# Antibody mutations against a Holliday junction resolvase

One arginine of the Micrococcales Holliday junction resolvase lies against a tryptophan of the starting antibody while pairing with an aspartate and a glutamate. It belongs to a site made of basic side chains and an exposed, glycine-containing loop. All structures and binding changes here are computed predictions, unconfirmed by measurement.

Target: MANRPKDIGTRAETAVVRAARTRGFPGADRLTLTGAHDRGDIGLAPGVIVEVKGGAAAKDASDGMIASWLAETERERLHAGAAVAFLVTQRAGVGPANANRWWAWWRLGSLPDLAVAPLHDQLVIRMQLADALQLLRGAGYGDPLDAGEASGSPNVPGGVRVQEVA

Starting antibody Fv: VH: QVQLVQSGAEVKKPGASVKVSCKASGYTFTNLFINWMRQAPGQGLEWMGWIDQGDGETTYADKFQGRVTFTLDTSISTAYMELSRLRSDDTAVYYCARAPDDDNDDAFAYWGQGTLVTVSS VL: DVVMTQSPLSLPVTLGQPASISCRSSQSDPLPDVDNYLHWYLQKPGQSPQLLIYLASNRASGVPDRFSGSGSGTDFTLKISRVEAEDVGVYYCMQAMHGPPTFGQGTKLEIK

Computed backbone of the complex, before any changes:
């Protein structure tokens, strides 16, 4: 019963909520569907929503699928009236208990408090979910960064890349 | 059938290093974690860390940071744990283990038989 | 790190009688009303640990239905409805809810 396709999607959402609550977002929770409008999967903080994709489709997602899901994420942001939204996809080889290592995806213009204007509408940024949560805390969402976190580690984060999606 | 077969028992002096092997068979080496645990005589289990078989990234428990190194040799489906600057309280049975799949990567379904490492003067 | 506290540490049981082992976490699960990343292992004498229960309540493959797990948040329980001779060994809970995985101290089950 726990391995049905519906259960896989719900488990991905709860995994993201767990990761967020242990990483400075104690109010993170799954969003309830209301009427015909989808407002995203996760309310991370006031004004911040997250779209979550789990399972084999997410693990094997093409650049085109990521672009499509980011477009969906933007529609949901608008329906929710949120200031920030991003997409999380399950990473191949990484299960729900380690969802902090899953992929978080953004369009460049969607990053909070970014002073650099995006070069293209289609420019896409990928980072680990843990890094996205820390970035949001630095922008004033969730719990504030502590002194060690605010100093910024010089260690290279795993999996950070910037890509253009046609 | 998945099996994890570890190298044989070792006797070491304080200050030496030990390298324990864990050979996987019955499946193709995959994008799963190899976890390492130890159990001192008459004591409970202690997690030491893991290595991601897919990209070789490691996480070490804080207690072992700086003394333990995990490596892979994918050509022979083998993971290694090396513990340096051994002390008498490193005497333990060392286990490798892995998850059943990447959706349950924190549950240890397959265990090696254990490797006794004895550290004595 | 999260401390997992098992009770009792020694559990002598009459063959055929029920047994119950408690495991408590020093930190609450972030989602106490949803699946918990809490697993149970049995280490029979002279053997490696074997997975019994995963996600607090799911039996691993090949585990008899006399074993059951329950609980959420900070309090978890493993029950054996009728103890058999092959159930002798040390039972460990392990959490993967917060930070590095940590094990309980173990509960040694023996036949009286």
């Amino acid at each position: 019963m726990a391995n049905r396709p519906k259960d896989i999607g719900t488990r991905a959402e709860t995994a993201v909520v767990r990761a967020a609550r242990t990483r400075g977002f104690p109010g993170a929770d799954r969003l309830t569907l209301t009427g015909a409008h989808d407002r995203g999967d996760i309310g991370l903080a006031p004004g911040v929503i997250v779209e979550v994709k789990g399972g084999a489709a997410a693990k094997d997602a093409s650049d085109g699928m990521i672009a499509s899901w980011l477009a969906e994420t933007e529609r949901e942001r608008l329906h929710a009236g949120a200031a920030v939204a991003f997409l999380v996809t399950q990473r191949a080889g990484v299960g729900p208990a380690n969802a902090n290592r899953w992929w978080a995806w953004w369009r460049l213009g969607s990053l909070p408090d970014l002073a650099v204007a995006p070069l293209h509408d289609q420019l896409v940024i990928r980072m680990q979910l843990a890094d996205a949560l820390q970035l949001l805390r630095g922008a004033g969402y969730g719990d504030p960064l502590d002194a060690g976190e605010a100093s910024g580690s010089p260690n290279v984060p795993g999996g950070v890349r910037v890509q253009e999606v046609a | 059938q998945v099996q994890l077969v570890q190298s044989g028992a070792e006797v070491k002096k304080p200050g030496a290093s030990v390298k324990v092997s864990c050979k996987a068979s019955g499946y193709t080496f995959t994008n799963l974690f190899i976890n390492w645990m130890r159990q001192a005589p008459g004591q409970g289990l202690e997690w030491m860390g893991w290595i991601d078989q897919g990209d070789g990234e490691t996480t070490y428990a804080d207690k072992f940071q700086g003394r333990v190194t995990f490596t892979l040799d994918t050509s022979i489906s083998t993971a290694y744990m090396e513990l340096s600057r051994l002390r008498s309280d490193d005497t333990a049975v060392y286990y490798c283990a892995r998850a059943p799949d990447d959706d349950n990567d924190d549950a240890f379904a397959y265990w090696g038989q254990g490797t006794l490492v004895t550290v004595s003067s | 790190d999260v401390v997992m506290t098992q009770s009792p540490l020694s559990l002598p049981v009459t063959l055929g009688q029920p047994a119950s082992i408690s495991c408590r976490s020093s930190q609450s699960d972030p989602l106490p009303d949803v699946d918990n990343y809490l697993h149970w292992y049995l280490q029979k004498p002279g053997q490696s640990p074997q997975l019994l229960i995963y996600l607090a309540s799911n039996r691993a493959s090949g585990v008899p239905d006399r074993f059951s797990g329950s609980g959420s948040g900070t309090d978890f329980t493993l029950k054996i409805s009728r103890v058999e001779a092959e159930d002798v060994g040390v039972y460990y809970c392990m959490q993967a809810m917060h930070g590095p995985p940590t094990f309980g101290q173990g509960t040694k089950l023996e036949i009286k």

Antibody residues are marked HC (heavy chain) or LC (light chain), and unmarked residues are the target's. Numbering is sequential along each chain. Every variant is made from and compared with the working design, initially the starting Fv.

## HC N104→L / LC P32→D

Does HC N104→L / LC P32→D make the antibody less effective at binding?

Prediction: Yes, far less effective. HC N104 in CDR-H3 only grazes R11, and LC P32 in CDR-L1 has no steady partner. The variant has no reliable pose, which such sparse contacts do not explain. Neither mutation is kept.

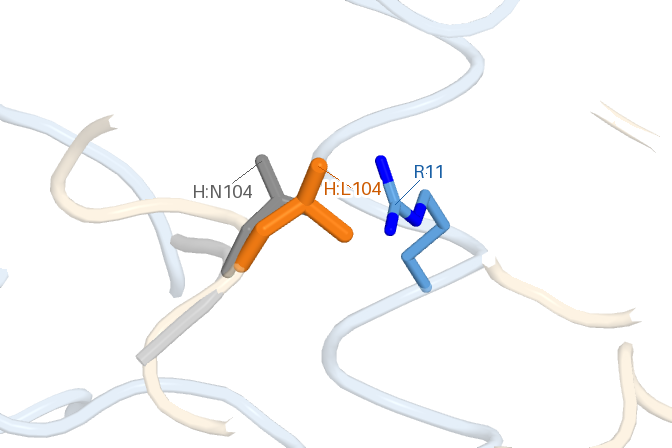
HC N104→L near R11, overlaid on the earlier pose, with the old side chain gray, the new one orange and target residues blue. Only one of the repeated predictions is pictured each time, with dashes for its possible hydrogen bonds; only those that persist from model to model count as bonds in the text.

## HC D103→P / HC D106→G

What's the likely effect of HC D103→P / HC D106→G?

Prediction: Likely a large loss in binding. In CDR-H3, HC D103 forms a salt bridge with K59 and a hydrogen bond with Q90, while HC D106 rests against A97. The variant cannot be placed confidently. Both charges disappear, and rigid proline and flexible glycine may also reshape the loop.

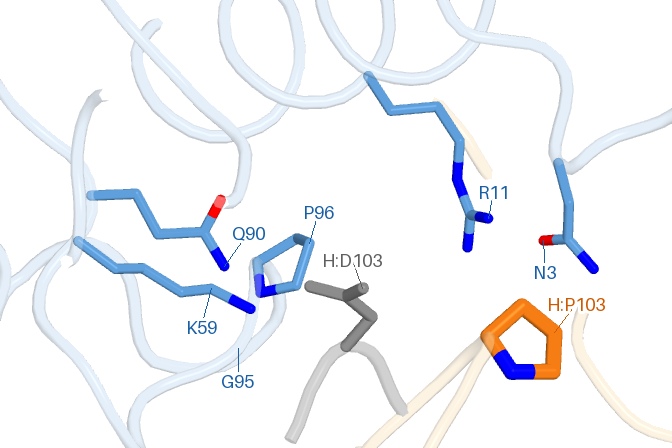
HC D103→P overlaid on the earlier pose, near K59 and Q90.

## HC W50→N / HC D102→V

Is HC W50→N / HC D102→V enhancing, neutral or detrimental for affinity?

Prediction: Strongly detrimental. HC W50 in CDR-H2 lies against R101. HC D102 in CDR-H3 pairs with K59 and hydrogen-bonds to the backbone at G93 and G95. No dependable pose emerges, perhaps because asparagine lacks the broad ring and valine lacks the carboxylate.

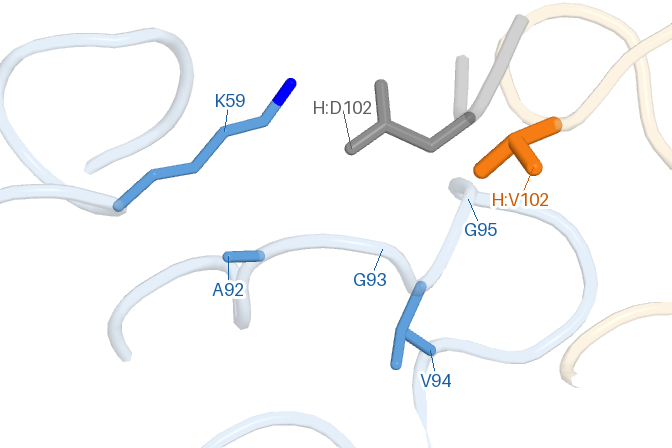
HC D102→V beside K59, G93 and G95.

## HC D105→T / LC D29→Q

True or false: HC D105→T / LC D29→Q and the working design bind about equally?

Prediction: False; the variant binds far worse. HC D105 in CDR-H3 hydrogen-bonds to N98 and the G95 backbone, whereas LC D29 in CDR-L1 only brushes R18. The new contacts are uncertain, but threonine may be a poor substitute for aspartate as a hydrogen-bond acceptor.

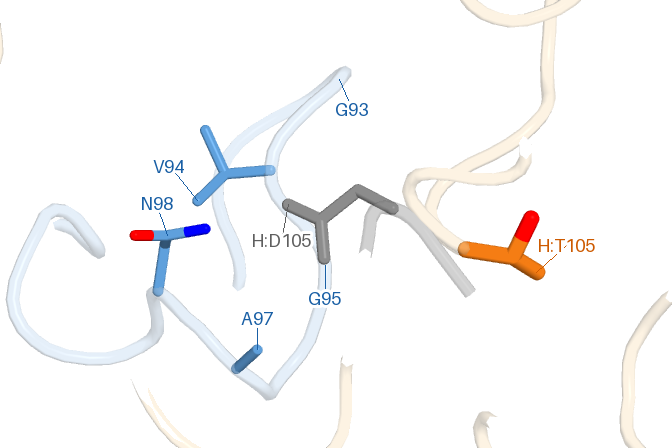
HC D105→T beside G95 and N98.

## HC W50→V / LC V34→Y

Does HC W50→V / LC V34→Y render the antibody a less effective binder?

Prediction: Yes, much less effective. HC W50 contacts R101, and LC V34 in CDR-L1 meets T14 on a helix. The variant finds no convincing placement. Valine may leave a gap beside R101, and tyrosine may crowd the helix.

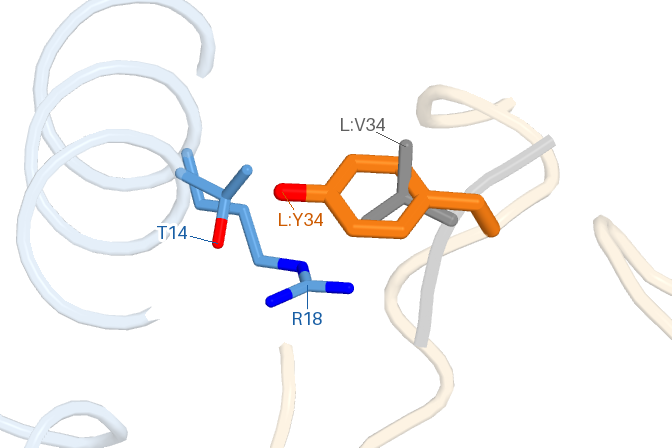
LC V34→Y overlaid on the earlier pose, near T14 and R18.

## HC D102→E / LC V34→I

What is HC D102→E / LC V34→I likely to do?

Prediction: Likely weaken binding greatly. Each side chain keeps its chemistry and gains a carbon, yet the pose becomes unreliable. The fit of HC D102 against K59 and G93, or of LC V34 against T14, may depend on exact size.

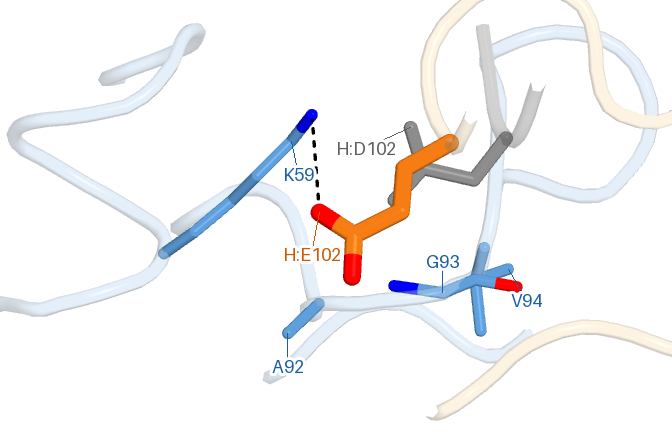
HC D102→E beside K59 and G93.

## HC D105→L / LC D35→I

Classify the effect of HC D105→L / LC D35→I on affinity: enhancing, neutral or detrimental?

Prediction: Detrimental, by a wide margin. Leucine cannot reproduce the side-chain hydrogen bonds of HC D105 to G95 and N98, which may be why no clear pose forms. LC D35 in CDR-L1 has no consistent contact, though its replacement could also matter.

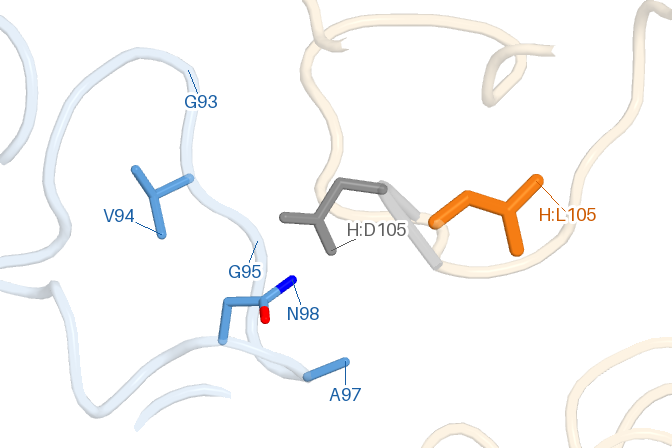
HC D105→L overlaid on the earlier pose, near G95 and N98.

## HC D102→E / LC Y37→F

Claim: HC D102→E / LC Y37→F binds about as well as the working design. True or false?

Prediction: False; it binds much worse. LC Y37 in CDR-L1 sits against R18, P96 and A97, and phenylalanine preserves its ring. The new interface is unresolved, but a second loss involving HC E102 suggests that glutamate is too long for the spot by K59 and G93.

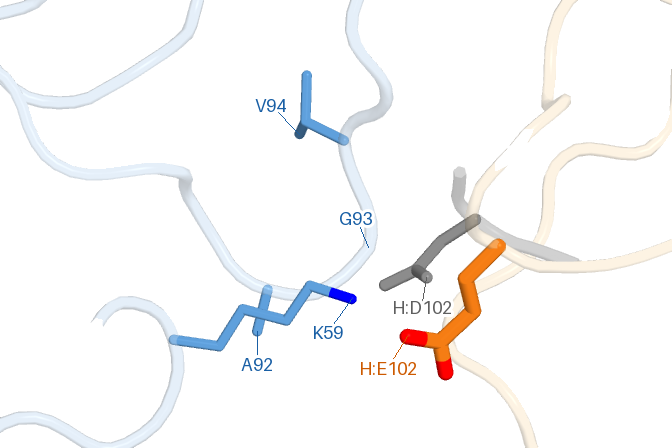
HC D102→E overlaid on the earlier pose, near K59 and G93.

## HC E57→W / LC N36→Q

Does HC E57→W / LC N36→Q make binding less effective?

Prediction: Yes, far less effective. HC E57 in CDR-H2 forms a salt bridge with R101, while LC N36 in CDR-L1 has no regular partner. Trading the charge for a bulky ring may be why the variant lacks a trustworthy pose.

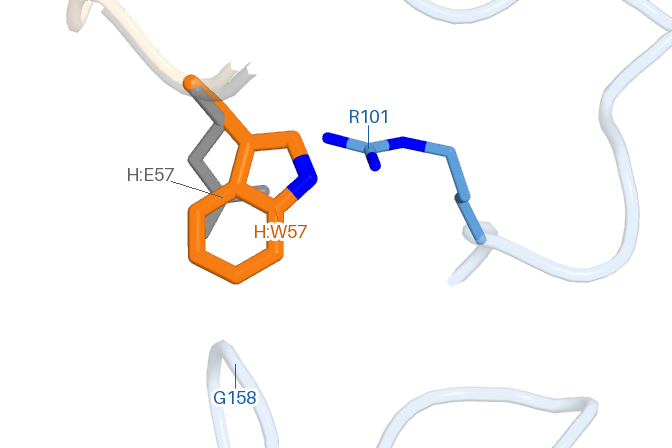
HC E57→W overlaid on the earlier pose, near R101 and G158.

## HC D52→E / HC D103→S

What's the likely effect of HC D52→E / HC D103→S?

Prediction: Likely a steep loss in binding. HC D52 in CDR-H2 pairs with R101, and HC D103 with K59. New contacts cannot be assigned. Short, neutral serine cannot keep a salt bridge, and glutamate may fit differently against R101.

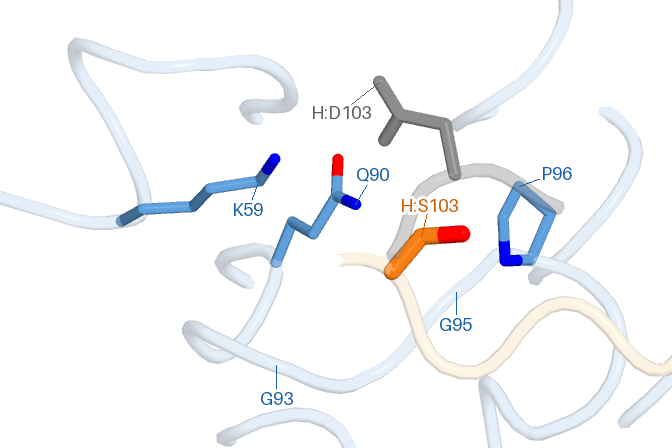
HC D103→S overlaid on the earlier pose, near K59 and Q90.

## HC D102→S / LC M97→Q

For affinity, is HC D102→S / LC M97→Q enhancing, neutral or detrimental?

Prediction: Highly detrimental. LC M97 in CDR-L3 makes no lasting contact, so suspicion falls on HC D102. The variant's placement is uncertain, but serine, although polar, offers K59 no opposing charge.

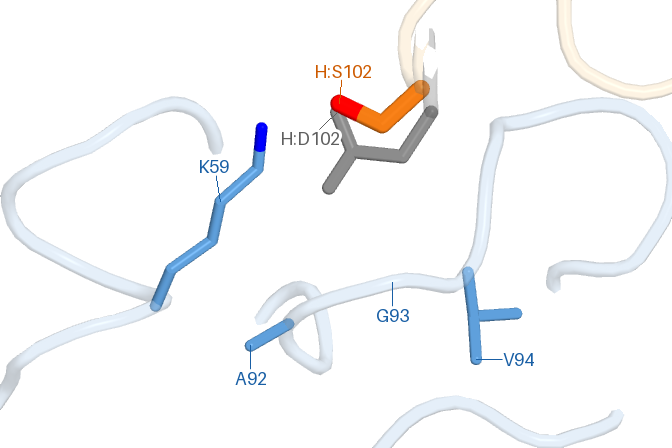
HC D102→S overlaid on the earlier pose, near K59 and G93.

## HC E57→D / LC N36→G

True or false: HC E57→D / LC N36→G matches the working design in binding?

Prediction: False; it binds far worse, with no credible pose. Aspartate keeps the charge of HC E57 but may fall short of R101. Alternatively, glycine may loosen CDR-L1, even though LC N36 has no steady hold on the target.

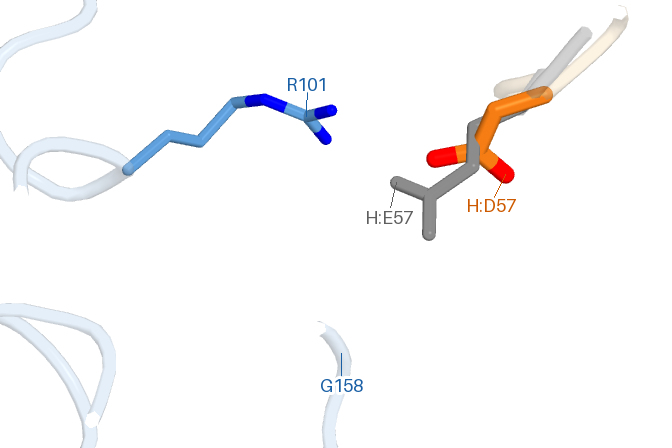
HC E57→D overlaid on the earlier pose, near R101 and G158.

## LC Y37→L / LC H98→S

Does LC Y37→L / LC H98→S leave the antibody less effective at binding?

Prediction: No; about equally effective. Where LC Y37 lies against R18, P96 and A97, leucine merely skims R11 and R18. In CDR-L3, serine gives up the faint contact of LC H98 with T22. These contacts seem dispensable, but the variant offers no clear gain and is not carried forward.

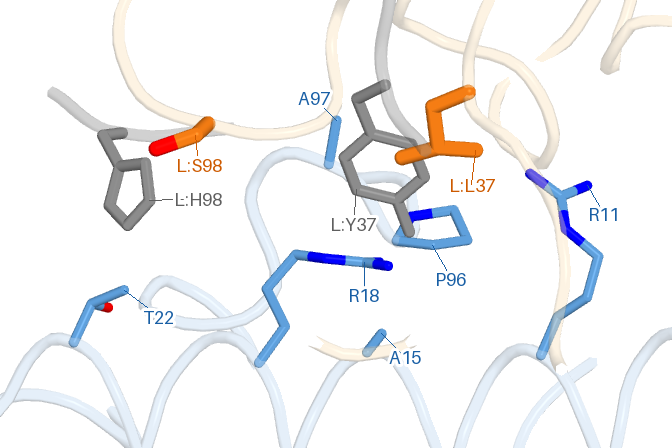
LC Y37→L / LC H98→S with R11, R18, T22, P96 and A97.

## HC W50→V / LC P30→I

What is the likely result of HC W50→V / LC P30→I?

Prediction: Likely a large drop in binding. LC P30 in CDR-L1 hardly reaches R21, although proline may shape its loop. As in the other variants that replace HC W50, the pose is unreliable, suggesting that the ring against R101 matters.

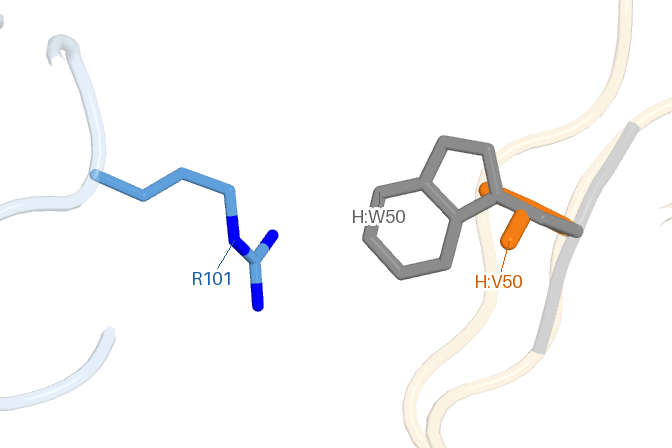
HC W50→V overlaid on the earlier pose, near R101.

## HC D106→F / LC D35→Y

Classify HC D106→F / LC D35→Y: enhancing, neutral or detrimental for affinity?

Prediction: Strongly detrimental. HC D106 touches A97, LC D35 has no fixed partner, and the variant cannot be positioned with confidence. Replacing acids with aromatic rings may crowd this basic surface or reduce attraction to it. The starting Fv remains the working design.

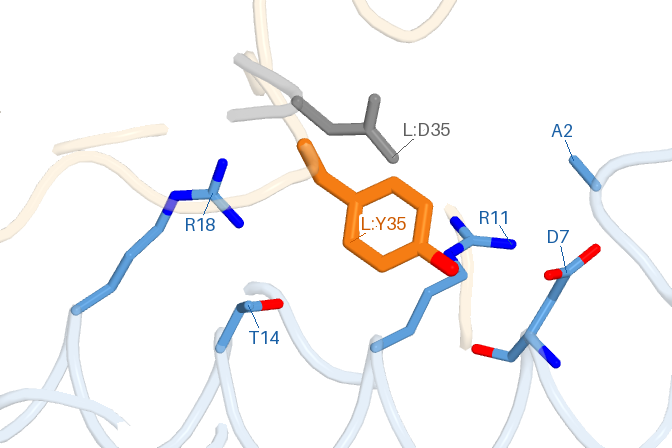
LC D35→Y overlaid on the earlier pose, near R11, T14 and R18.

## HC D103→E / LC G99→Q

Claim: HC D103→E / LC G99→Q and the working design bind about equally. True or false?

Prediction: False; the variant binds far better. HC E103 retains the K59 salt bridge and Q90 hydrogen bond, and its backbone now bonds to R11. In CDR-L3, where glycine has no steady contact, LC Q99 hydrogen-bonds to R23, N98 and N100. Elsewhere, HC E57 gains a salt bridge with R91 and HC D105 settles against N98, while LC L31 loses its packing against R21.

Glutamate's length may let the loop shift without releasing K59, and glutamine supplies an amide where there was no side chain. Their contributions cannot be separated. Both mutations enter the working design.

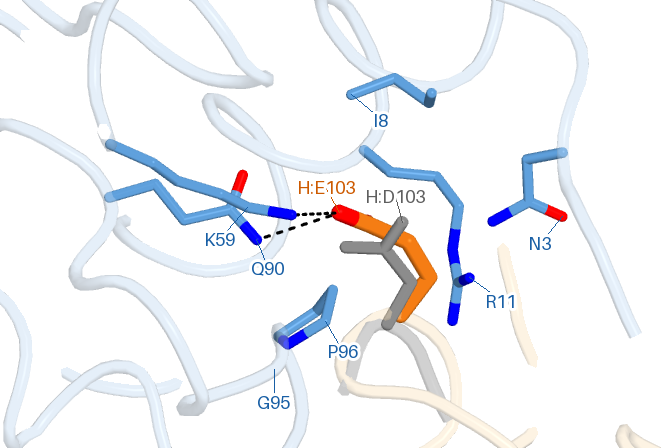
HC D103→E with R11, K59 and Q90.

## HC F33→Q / HC D52→L

Does HC F33→Q / HC D52→L render the new working design less effective at binding?

Prediction: No, more effective. HC F33 in CDR-H1 lies against N98 and R101, whereas glutamine hydrogen-bonds to the G93 backbone. Leucine trades the salt bridge between HC D52 and R101 for packing against G93 and V94. HC W50 gains a hydrogen bond and packing with N98, and HC T59 bonds to R101. Meanwhile, HC D105 loses its packing against N98, and LC Q99 its bonds to R23 and N100.

The pair may suit the loop's exposed backbone and nonpolar valine, while other residues keep R101 engaged. Both mutations are carried forward, and neither can be credited alone.

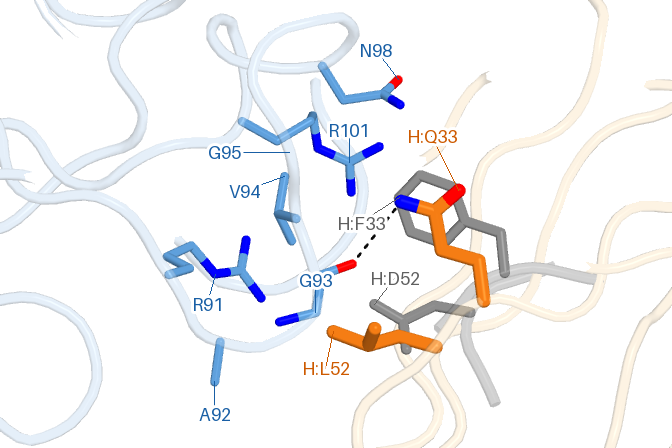
HC F33→Q / HC D52→L with G93, V94, N98 and R101.

## What does this target want from a binder?

The best design overall carries HC F33→Q / HC D52→L / HC D103→E / LC G99→Q and is predicted to bind far better than the start.

Final Fv: VH: QVQLVQSGAEVKKPGASVKVSCKASGYTFTNLQINWMRQAPGQGLEWMGWILQGDGETTYADKFQGRVTFTLDTSISTAYMELSRLRSDDTAVYYCARAPDDENDDAFAYWGQGTLVTVSS VL: DVVMTQSPLSLPVTLGQPASISCRSSQSDPLPDVDNYLHWYLQKPGQSPQLLIYLASNRASGVPDRFSGSGSGTDFTLKISRVEAEDVGVYYCMQAMHQPPTFGQGTKLEIK

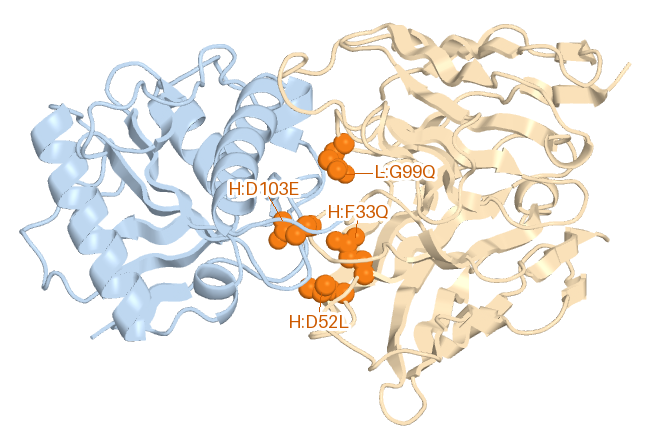
The final complex, with the target pale blue, the antibody pale orange and side chains that differ from the start as orange spheres.

The predictions favor acids facing the target's basic residues: HC D102 and HC E103 at K59, HC D55 at R91, and HC E57 between R91 and R101. Along the loop from G93 to N98, they favor hydrogen bonding by HC Q33, HC D102, HC D105 and LC Q99, with nonpolar HC L52 against V94 and aromatic HC W50 against N98 and R101. In the final model, CDR-L1 covers the helix, with hydrophobic LC L31 and LC V34 at T14, and acidic LC D29 and LC D35 paired with R18 and R11, respectively.

Because the mutations come in pairs, advice on single positions is inferred. The predictions argue most consistently against shrinking HC W50 or replacing HC D102 or HC D105, and they also discourage removing the acid at HC 103 or altering HC E57 or HC D106. LC Y37 and LC H98 appear more tolerant. Length seems to matter alongside charge, since the same aspartate-to-glutamate change accompanies a large predicted gain at HC 103 and large predicted losses next door at HC 102.